Engineer: The target is NAD(P)H dehydrogenase from Pseudoscardovia.

Target sequence: MHTLVIAANPDPDSLTVAVAQAFAKGAHDNGSSTRIINLGTDGFNPAYTLADRDHYYNATPMPADVIPYQQAMEAADTIAFVTPIYWYTMTASMKGFFDRVLCRDFVYDRSTGKPLALAGKTVRFIALTGAGEDWYRTSGIGEALKRQIIDNTFAKYCGVTDATIEYVDGTGSGDANHIADCLKRMETLGAEATRA

Starting binder: GGPSYDELQELYEQIMASGTVTEAQVANLIADSEKAIKSGEAFLKEKEAEGSDEDAVAVDFFKKFVKKQKKNVKKLKAKLAQVQIRDAFQ

Here is the predicted structure of the unmutated complex.
Amino acid sequence: MHTLVIAANPDPDSLTVAVAQAFAKGAHDNGSSTRIINLGTDGFNPAYTLADRDHYYNATPMPADVIPYQQAMEAADTIAFVTPIYWYTMTASMKGFFDRVLCRDFVYDRSTGKPLALAGKTVRFIALTGAGEDWYRTSGIGEALKRQIIDNTFAKYCGVTDATIEYVDGTGSGDANHIADCLKRMETLGAEATRA
Amino acid sequence: GGPSYDELQELYEQIMASGTVTEAQVANLIADSEKAIKSGEAFLKEKEAEGSDEDAVAVDFFKKFVKKQKKNVKKLKAKLAQVQIRDAFQ
Repeated sequence: MHTLVIAANPDPDSLTVAVAQAFAKGAHDNGSSTRIINLGTDGFNPAYTLADRDHYYNATPMPADVIPYQQAMEAADTIAFVTPIYWYTMTASMKGFFDRVLCRDFVYDRSTGKPLALAGKTVRFIALTGAGEDWYRTSGIGEALKRQIIDNTFAKYCGVTDATIEYVDGTGSGDANHIADCLKRMETLGAEATRA
Repeated sequence: GGPSYDELQELYEQIMASGTVTEAQVANLIADSEKAIKSGEAFLKEKEAEGSDEDAVAVDFFKKFVKKQKKNVKKLKAKLAQVQIRDAFQ
């Protein structure tokens, strides 16, 4: 069992990285090997270029800089994505990861549409939000995120039927006990994701 | 509510890089940072007394957070004095 956590915050001391560490710790304590990739400190380029587009349309080789990330994802049984929510969605670095790394002939077959490298894996998309999870649930934003990320990206195209969106909500800086409870819940989530 | 833990650091970096911040912006960040420090310190004191390792990730995060924010508040107080002098000459 191997668990990959992909974090999207350039500050290694951020709450985003602490959430990634909590998830990884839960997985590790339950017998999984773990790896954390921080897109910010890696210098991952989120910008979709003509090379990415050429691969999409003409089946040219994938850009060399996405290959190590694809190899890391292939090696994992469980993949967690950890990102703050800015403007009601993932950060640009995480979205660029989805755009460039989850490409044709890696996550689905270009000719048949059948899922490939991620099929049957476990995915957890972990969203850090200032607003409460209840607000996301009642506003329709939570449903929109679930539909685009979980239902359509991971389940439909990537063949990941064990995919969920999870919230670390209420990230305002005045309630350390709430944050500690969230981090403990992320440890539990990491452990549970490795039991399959 | 107030800024998140990550936003406190982001706001600090913006204020320290800017020559155009208001006294209120600096004072508000000091107040928010001091509130976050007190909350983090109370948490750390409670967990130290318990002697448990069940909150190890949170303890590590808050130790680093409190240390960094205390350094930031010291620099913000110097910046506040700077801004107050600037505004007094307007």

Analyst: All structures and effects here are computed, and none is measured by experiment.

Engineer: Does Y5L/D6I in the binder raise, lower or preserve binding?

Analyst: It lowers predicted binding. Leu5 still lies against the target's Ser173 and Ile179, but lacks the tyrosine's hydrogen bonds to the Ser173 and Ala176 backbone. Ile6 loses the aspartate's bonds to target Asn9 and Leu15, which a hydrocarbon side chain cannot make. The starting design remains the running best.

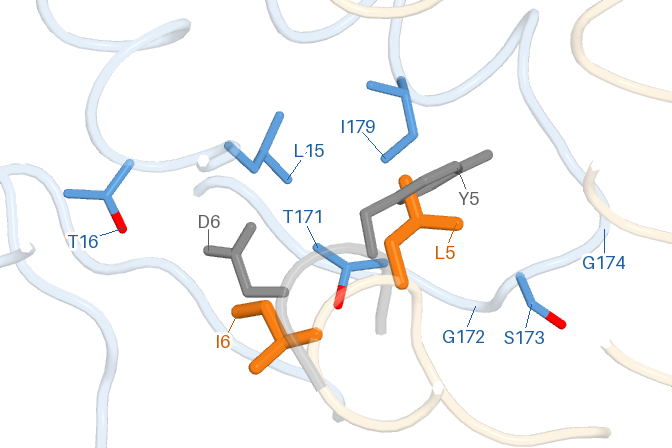
Y5L/D6I near target Leu15 and Ser173, with old side chains gray, new ones orange and target residues blue. In every panel, a dashed line is a polar contact in that particular model; the description keeps to bonds found in a majority of the models.

Engineer: What consequence does P3A/L8V have?

Analyst: Little or none in the prediction, so it is not kept. Binder position 3 loses its backbone bonds to target Ser173, and the shorter Val8 no longer reaches that residue. New bonds from binder Gly2 to target Gly172 and binder Asp6 to target Thr16 may compensate.

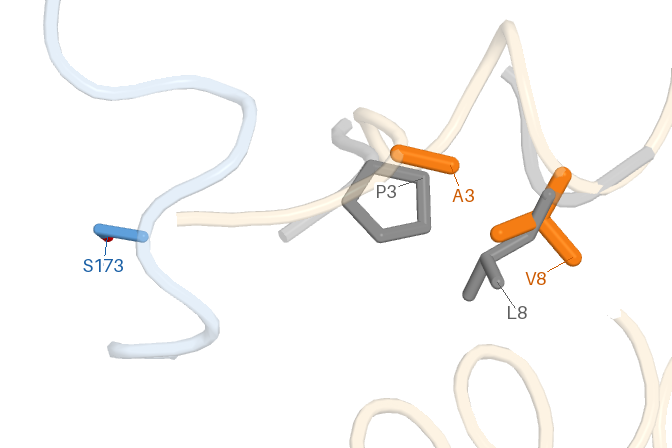
P3A/L8V beside target Ser173.

Engineer: True or false: F61Y/K68R costs the binder some binding.

Analyst: False; it gains predicted binding and becomes the running best. Tyr61 covers target Ser14, Leu15 and Ala18 as phenylalanine does. Arg68 keeps the salt bridge to target Asp11 but drops the one to Asp13. These contacts don't explain the gain, though new bonds from binder Tyr5 and Asp6 to the target backbone may contribute. Neither change can be credited alone.

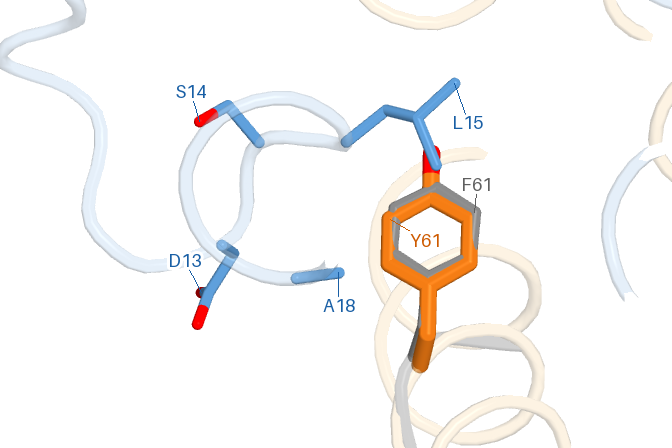
F61Y with target Ser14, Leu15 and Ala18.

Engineer: Is the effect of P3D/D32E on affinity positive, negative or null?

Analyst: Negative, as modelled. Asp3 bonds through its backbone to target Thr171 instead of Ser173, and Glu32 loses a faint contact with Ser173. Binder Tyr5 also slips off target Gly172 and Ser173, suggesting a poorer fit along that loop.

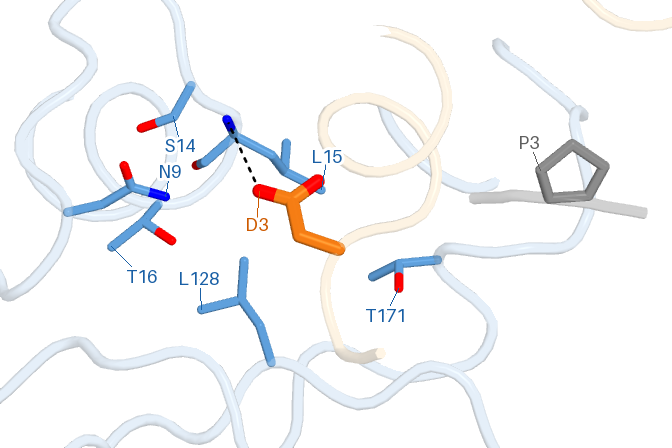
P3D near target Leu15 and Thr171, with the old binder laid onto the new pose.

Engineer: Does D6N/V57Y raise, lower or preserve binding?

Analyst: It lowers predicted binding sharply. Asn6 keeps bonds to target Leu15 and Thr16, but loses those to Asn9 and the Thr16 backbone. A charged carboxylate probably suits these hydrogen-bond donors better than a neutral amide. Tyr57 adds contact with target Gln21 to the valine's packing on Ala22 and Lys25, though its bulk could also be a burden.

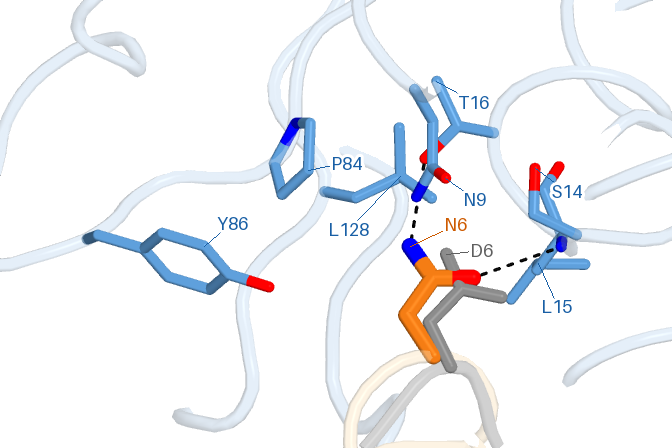
D6N with target Asn9, Leu15 and Thr16.

Engineer: What does Y5P/V73K do to binding?

Analyst: Predicted binding becomes stronger, and this is the new running best. Pro5 gives up the tyrosine's hydrogen bonds along the target's Thr171 to Ala176 stretch, and nestles against Leu15, Ser173 and Ile179. Its compact nonpolar ring may suit both that patch and the start of the binder's first helix. Position 73 makes no lasting target contact before or after, but its share cannot be separated.

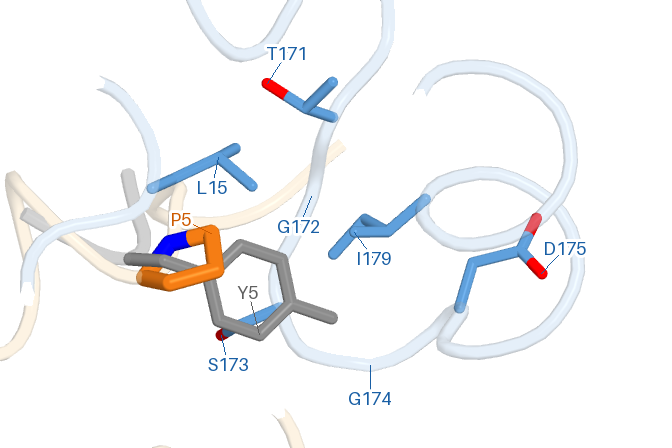
Y5P with target Leu15, Ser173 and Ile179.

Engineer: True or false: E10N/E54L gives up some binding.

Analyst: True; predicted binding falls. The shorter Asn10 loses the hydrogen bond to target Tyr86. Leu54, in a binder loop, keeps its backbone bond to target Lys184 but has no charge for the salt bridge. Either loss could matter.

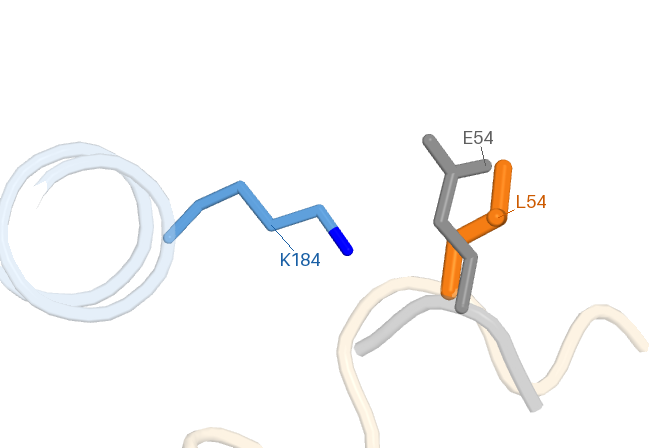
E54L beside target Lys184.

Engineer: Is the effect of E10Q/A58L positive, negative or null?

Analyst: Strongly negative in the model. Gln10 keeps the bond to target Tyr86, and Leu58 touches target Leu183 as well as Ala180. However, binder Pro3 and Pro5 lose their hold on target Ser173. The larger leucine may shift the binder's third helix, though the lost charge at position 10 could also count.

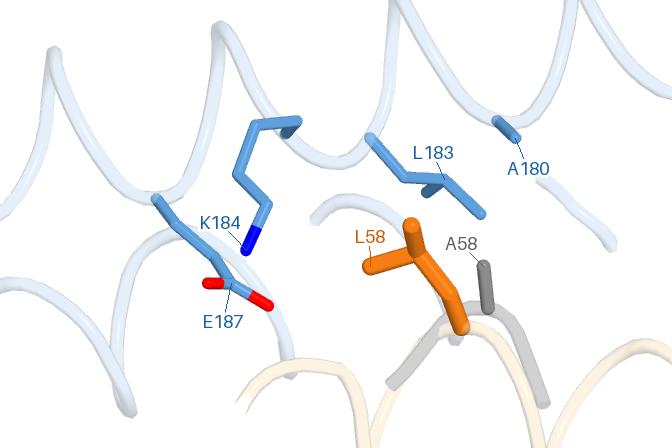
A58L with target Ala180 and Leu183.

Engineer: Does P5D/E54D raise, lower or preserve binding?

Analyst: It lowers it greatly, by prediction. Asp5 abandons the proline's packing and only grazes target Thr171; a charge is probably unwelcome beside Leu15 and Ile179. The shorter Asp54 loses the salt bridge and backbone bond to target Lys184.

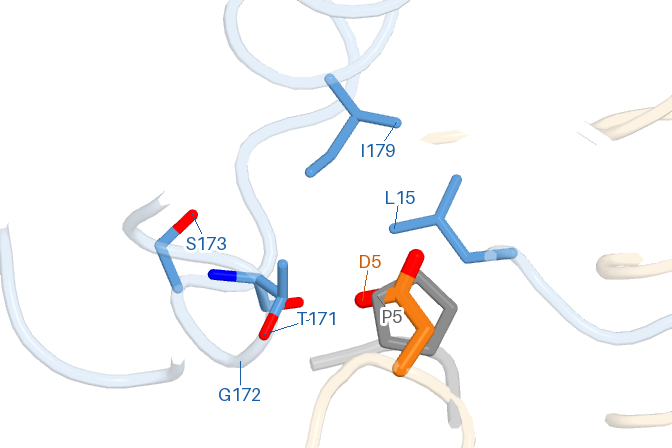
P5D near target Leu15, Thr171 and Ile179.

Engineer: What follows from E10L/F65M?

Analyst: Binding is predicted to become much weaker. Leu10 cannot hydrogen-bond to target Tyr86, and Met65 loses the phenylalanine's light touch on target Ser173. Binder Pro3 also releases Ser173 and Pro5 leaves target Leu15, so the disturbance seems to spread beyond the changed positions.

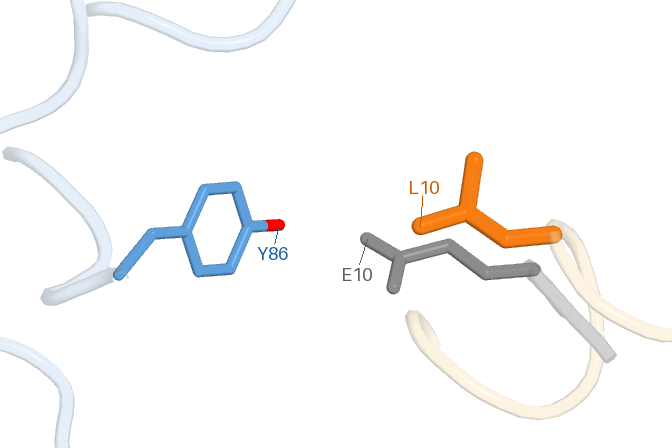
E10L beside target Tyr86.

Engineer: True or false: E54D/Y61R costs binding.

Analyst: True; the predicted loss is large. No reliable bound arrangement emerges, so the new contacts are unknown. In the running best, Glu54 pairs with target Lys184 and Tyr61 rests on target Leu15 and Ala18, a nonpolar surface that would plausibly disfavor arginine's charge.

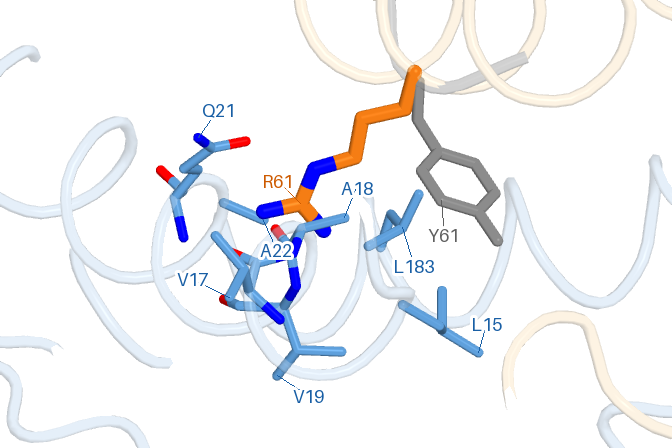
Y61R near target Leu15 and Ala18, with the variant laid onto the earlier design's pose.

Engineer: Is P5S/E54D positive, negative or null for affinity?

Analyst: Very negative, as computed. Ser5 only brushes target Leu15, Thr171 and Ser173, and loses Ile179. This time Asp54 keeps both the salt bridge and the backbone bond to target Lys184. That points toward lost packing at position 5, without clearing E54D.

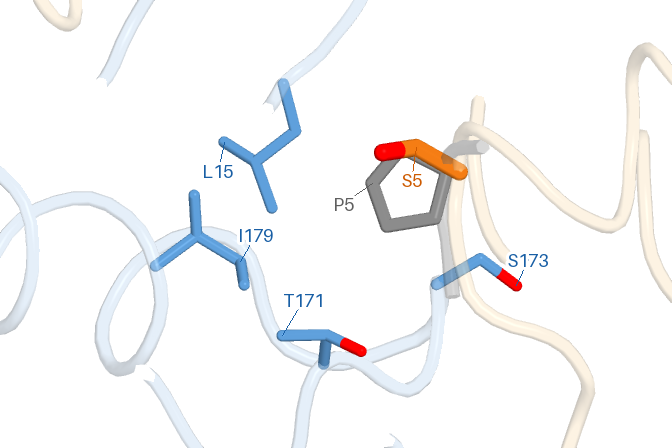
P5S with target Leu15, Ser173 and Ile179.

Engineer: Does Y61R/R68M raise, lower or preserve binding?

Analyst: It lowers predicted binding steeply, and the binder cannot be placed with any certainty. The changes remove the ring lying on target Leu15 and Ala18 and the charge that pairs with target Asp11. Both variants with Arg61 end this way, which casts suspicion on it, although neither tests it alone.

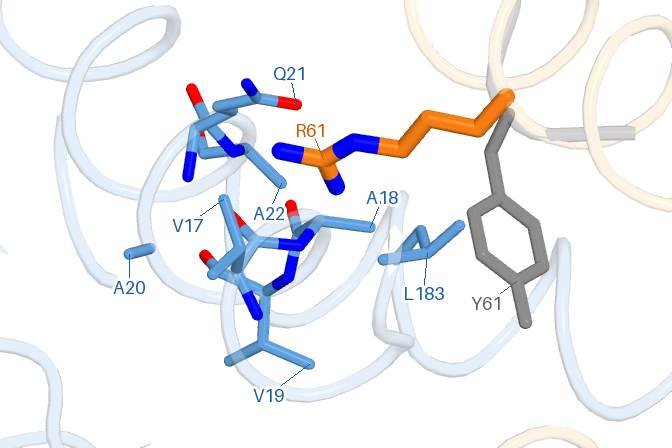
Y61R near target Ala18 and Ala22, with the variant laid onto the earlier design's pose.

Engineer: What consequence does Q9K/S39D have?

Analyst: Modelled binding becomes far weaker. Lys9, like the glutamine, hardly reaches target Asp11. Asp39, in the binder's second helix, loses the serine's hydrogen bonds to the backbone of target Gly174 and Ala176. A small hydroxyl, able to donate as well as accept, probably fits that loop better than a carboxylate.

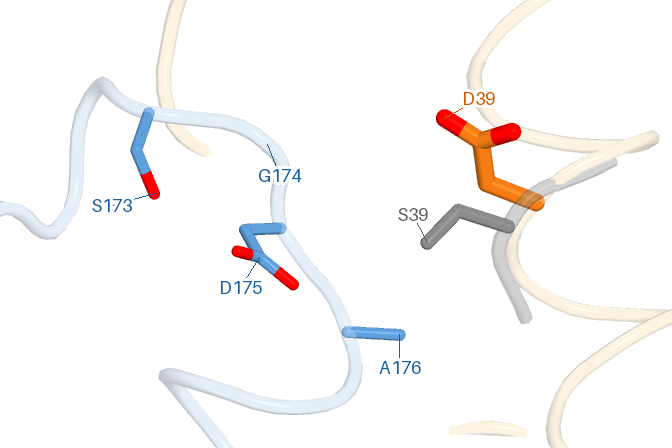
S39D with target Gly174 and Ala176.

Engineer: True or false: D6E/Q9I sacrifices some binding.

Analyst: True; binding is expected to drop. Glu6 keeps the bonds to target Leu15 and Thr16 and adds one to Asn9, but stops packing against Ser14. Ile9 loses a marginal contact with target Asp11. Binder Lys64 and Arg68 even gain salt bridges to target Asp13, so the contacts don't readily explain the decline.

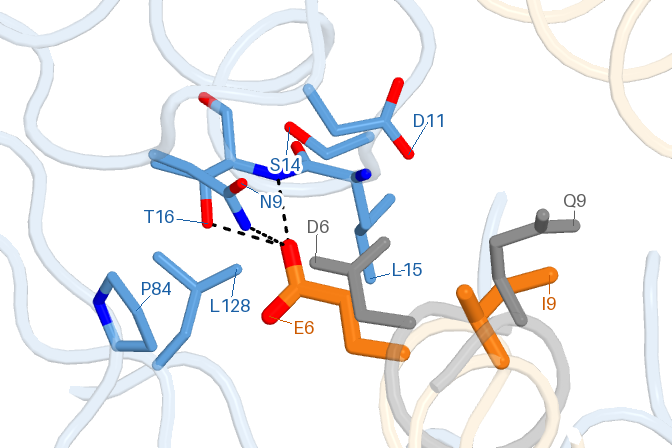
D6E/Q9I with target Asn9, Asp11, Leu15 and Thr16.

Engineer: Is the effect of L8I/S39F positive, negative or null?

Analyst: Negative, and large in the prediction. Phe39 still touches target Gly174 but has no hydroxyl for the serine's backbone bonds. Ile8 loses a slight contact with target Ser173, and binder Pro3 lets go of it too. As with Asp39, a larger residue seems ill suited to this spot.

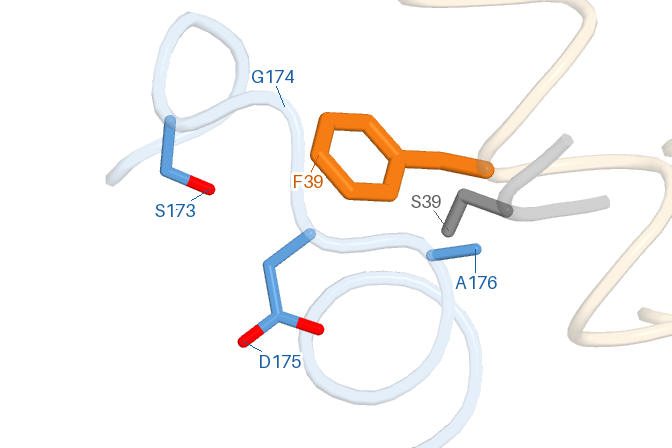
S39F with target Gly174 and Ala176.

Engineer: Which design comes out best overall?

Analyst: The one carrying F61Y/K68R and Y5P/V73K. It is predicted to bind far better than the start, with a confidently modelled interface.

Final binder: GGPSPDELQELYEQIMASGTVTEAQVANLIADSEKAIKSGEAFLKEKEAEGSDEDAVAVDYFKKFVKRQKKNKKKLKAKLAQVQIRDAFQ

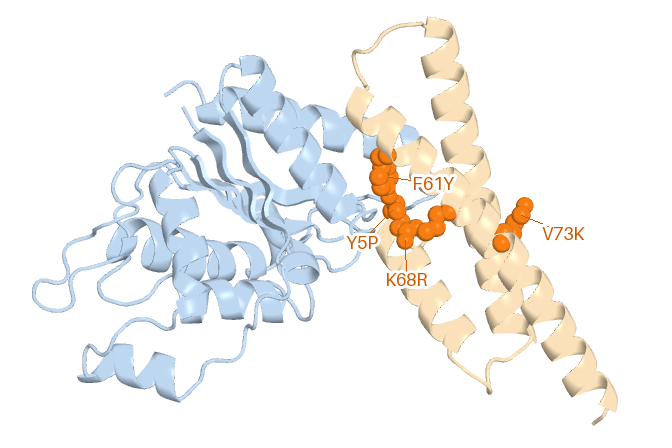
The final complex, with the target pale blue, the binder pale orange and side chains that differ from the start as orange spheres.

Engineer: What does this target want from a binder?

Analyst: The changes come in pairs, so preferences at single positions are inferences. The predictions favor a compact nonpolar Pro5 against target Leu15 and Ile179, and an aromatic ring at binder position 61 over target Leu15 and Ala18. Binder Phe43 and Phe62, never varied, cover target Ala176, Ile179 and Ala180, while the modest side chains of binder Val57 and Ala58 meet target Ala22 and Ala180.

Around that core, they favor Asp6 bonding to target Leu15 and Thr16, a small Ser39 hydroxyl at the target's Gly174 loop, and Pro3 holding target Ser173 through its backbone. At the edges, Glu10 reaches target Tyr86, Glu54 pairs with target Lys184, and Arg68 with target Asp11.

They disfavor aspartate or serine at binder position 5, arginine at 61, extra bulk at 39, 57 or 58, and the replacements tried for Asp6, Glu10 and Glu54, even when a variant gains new contacts.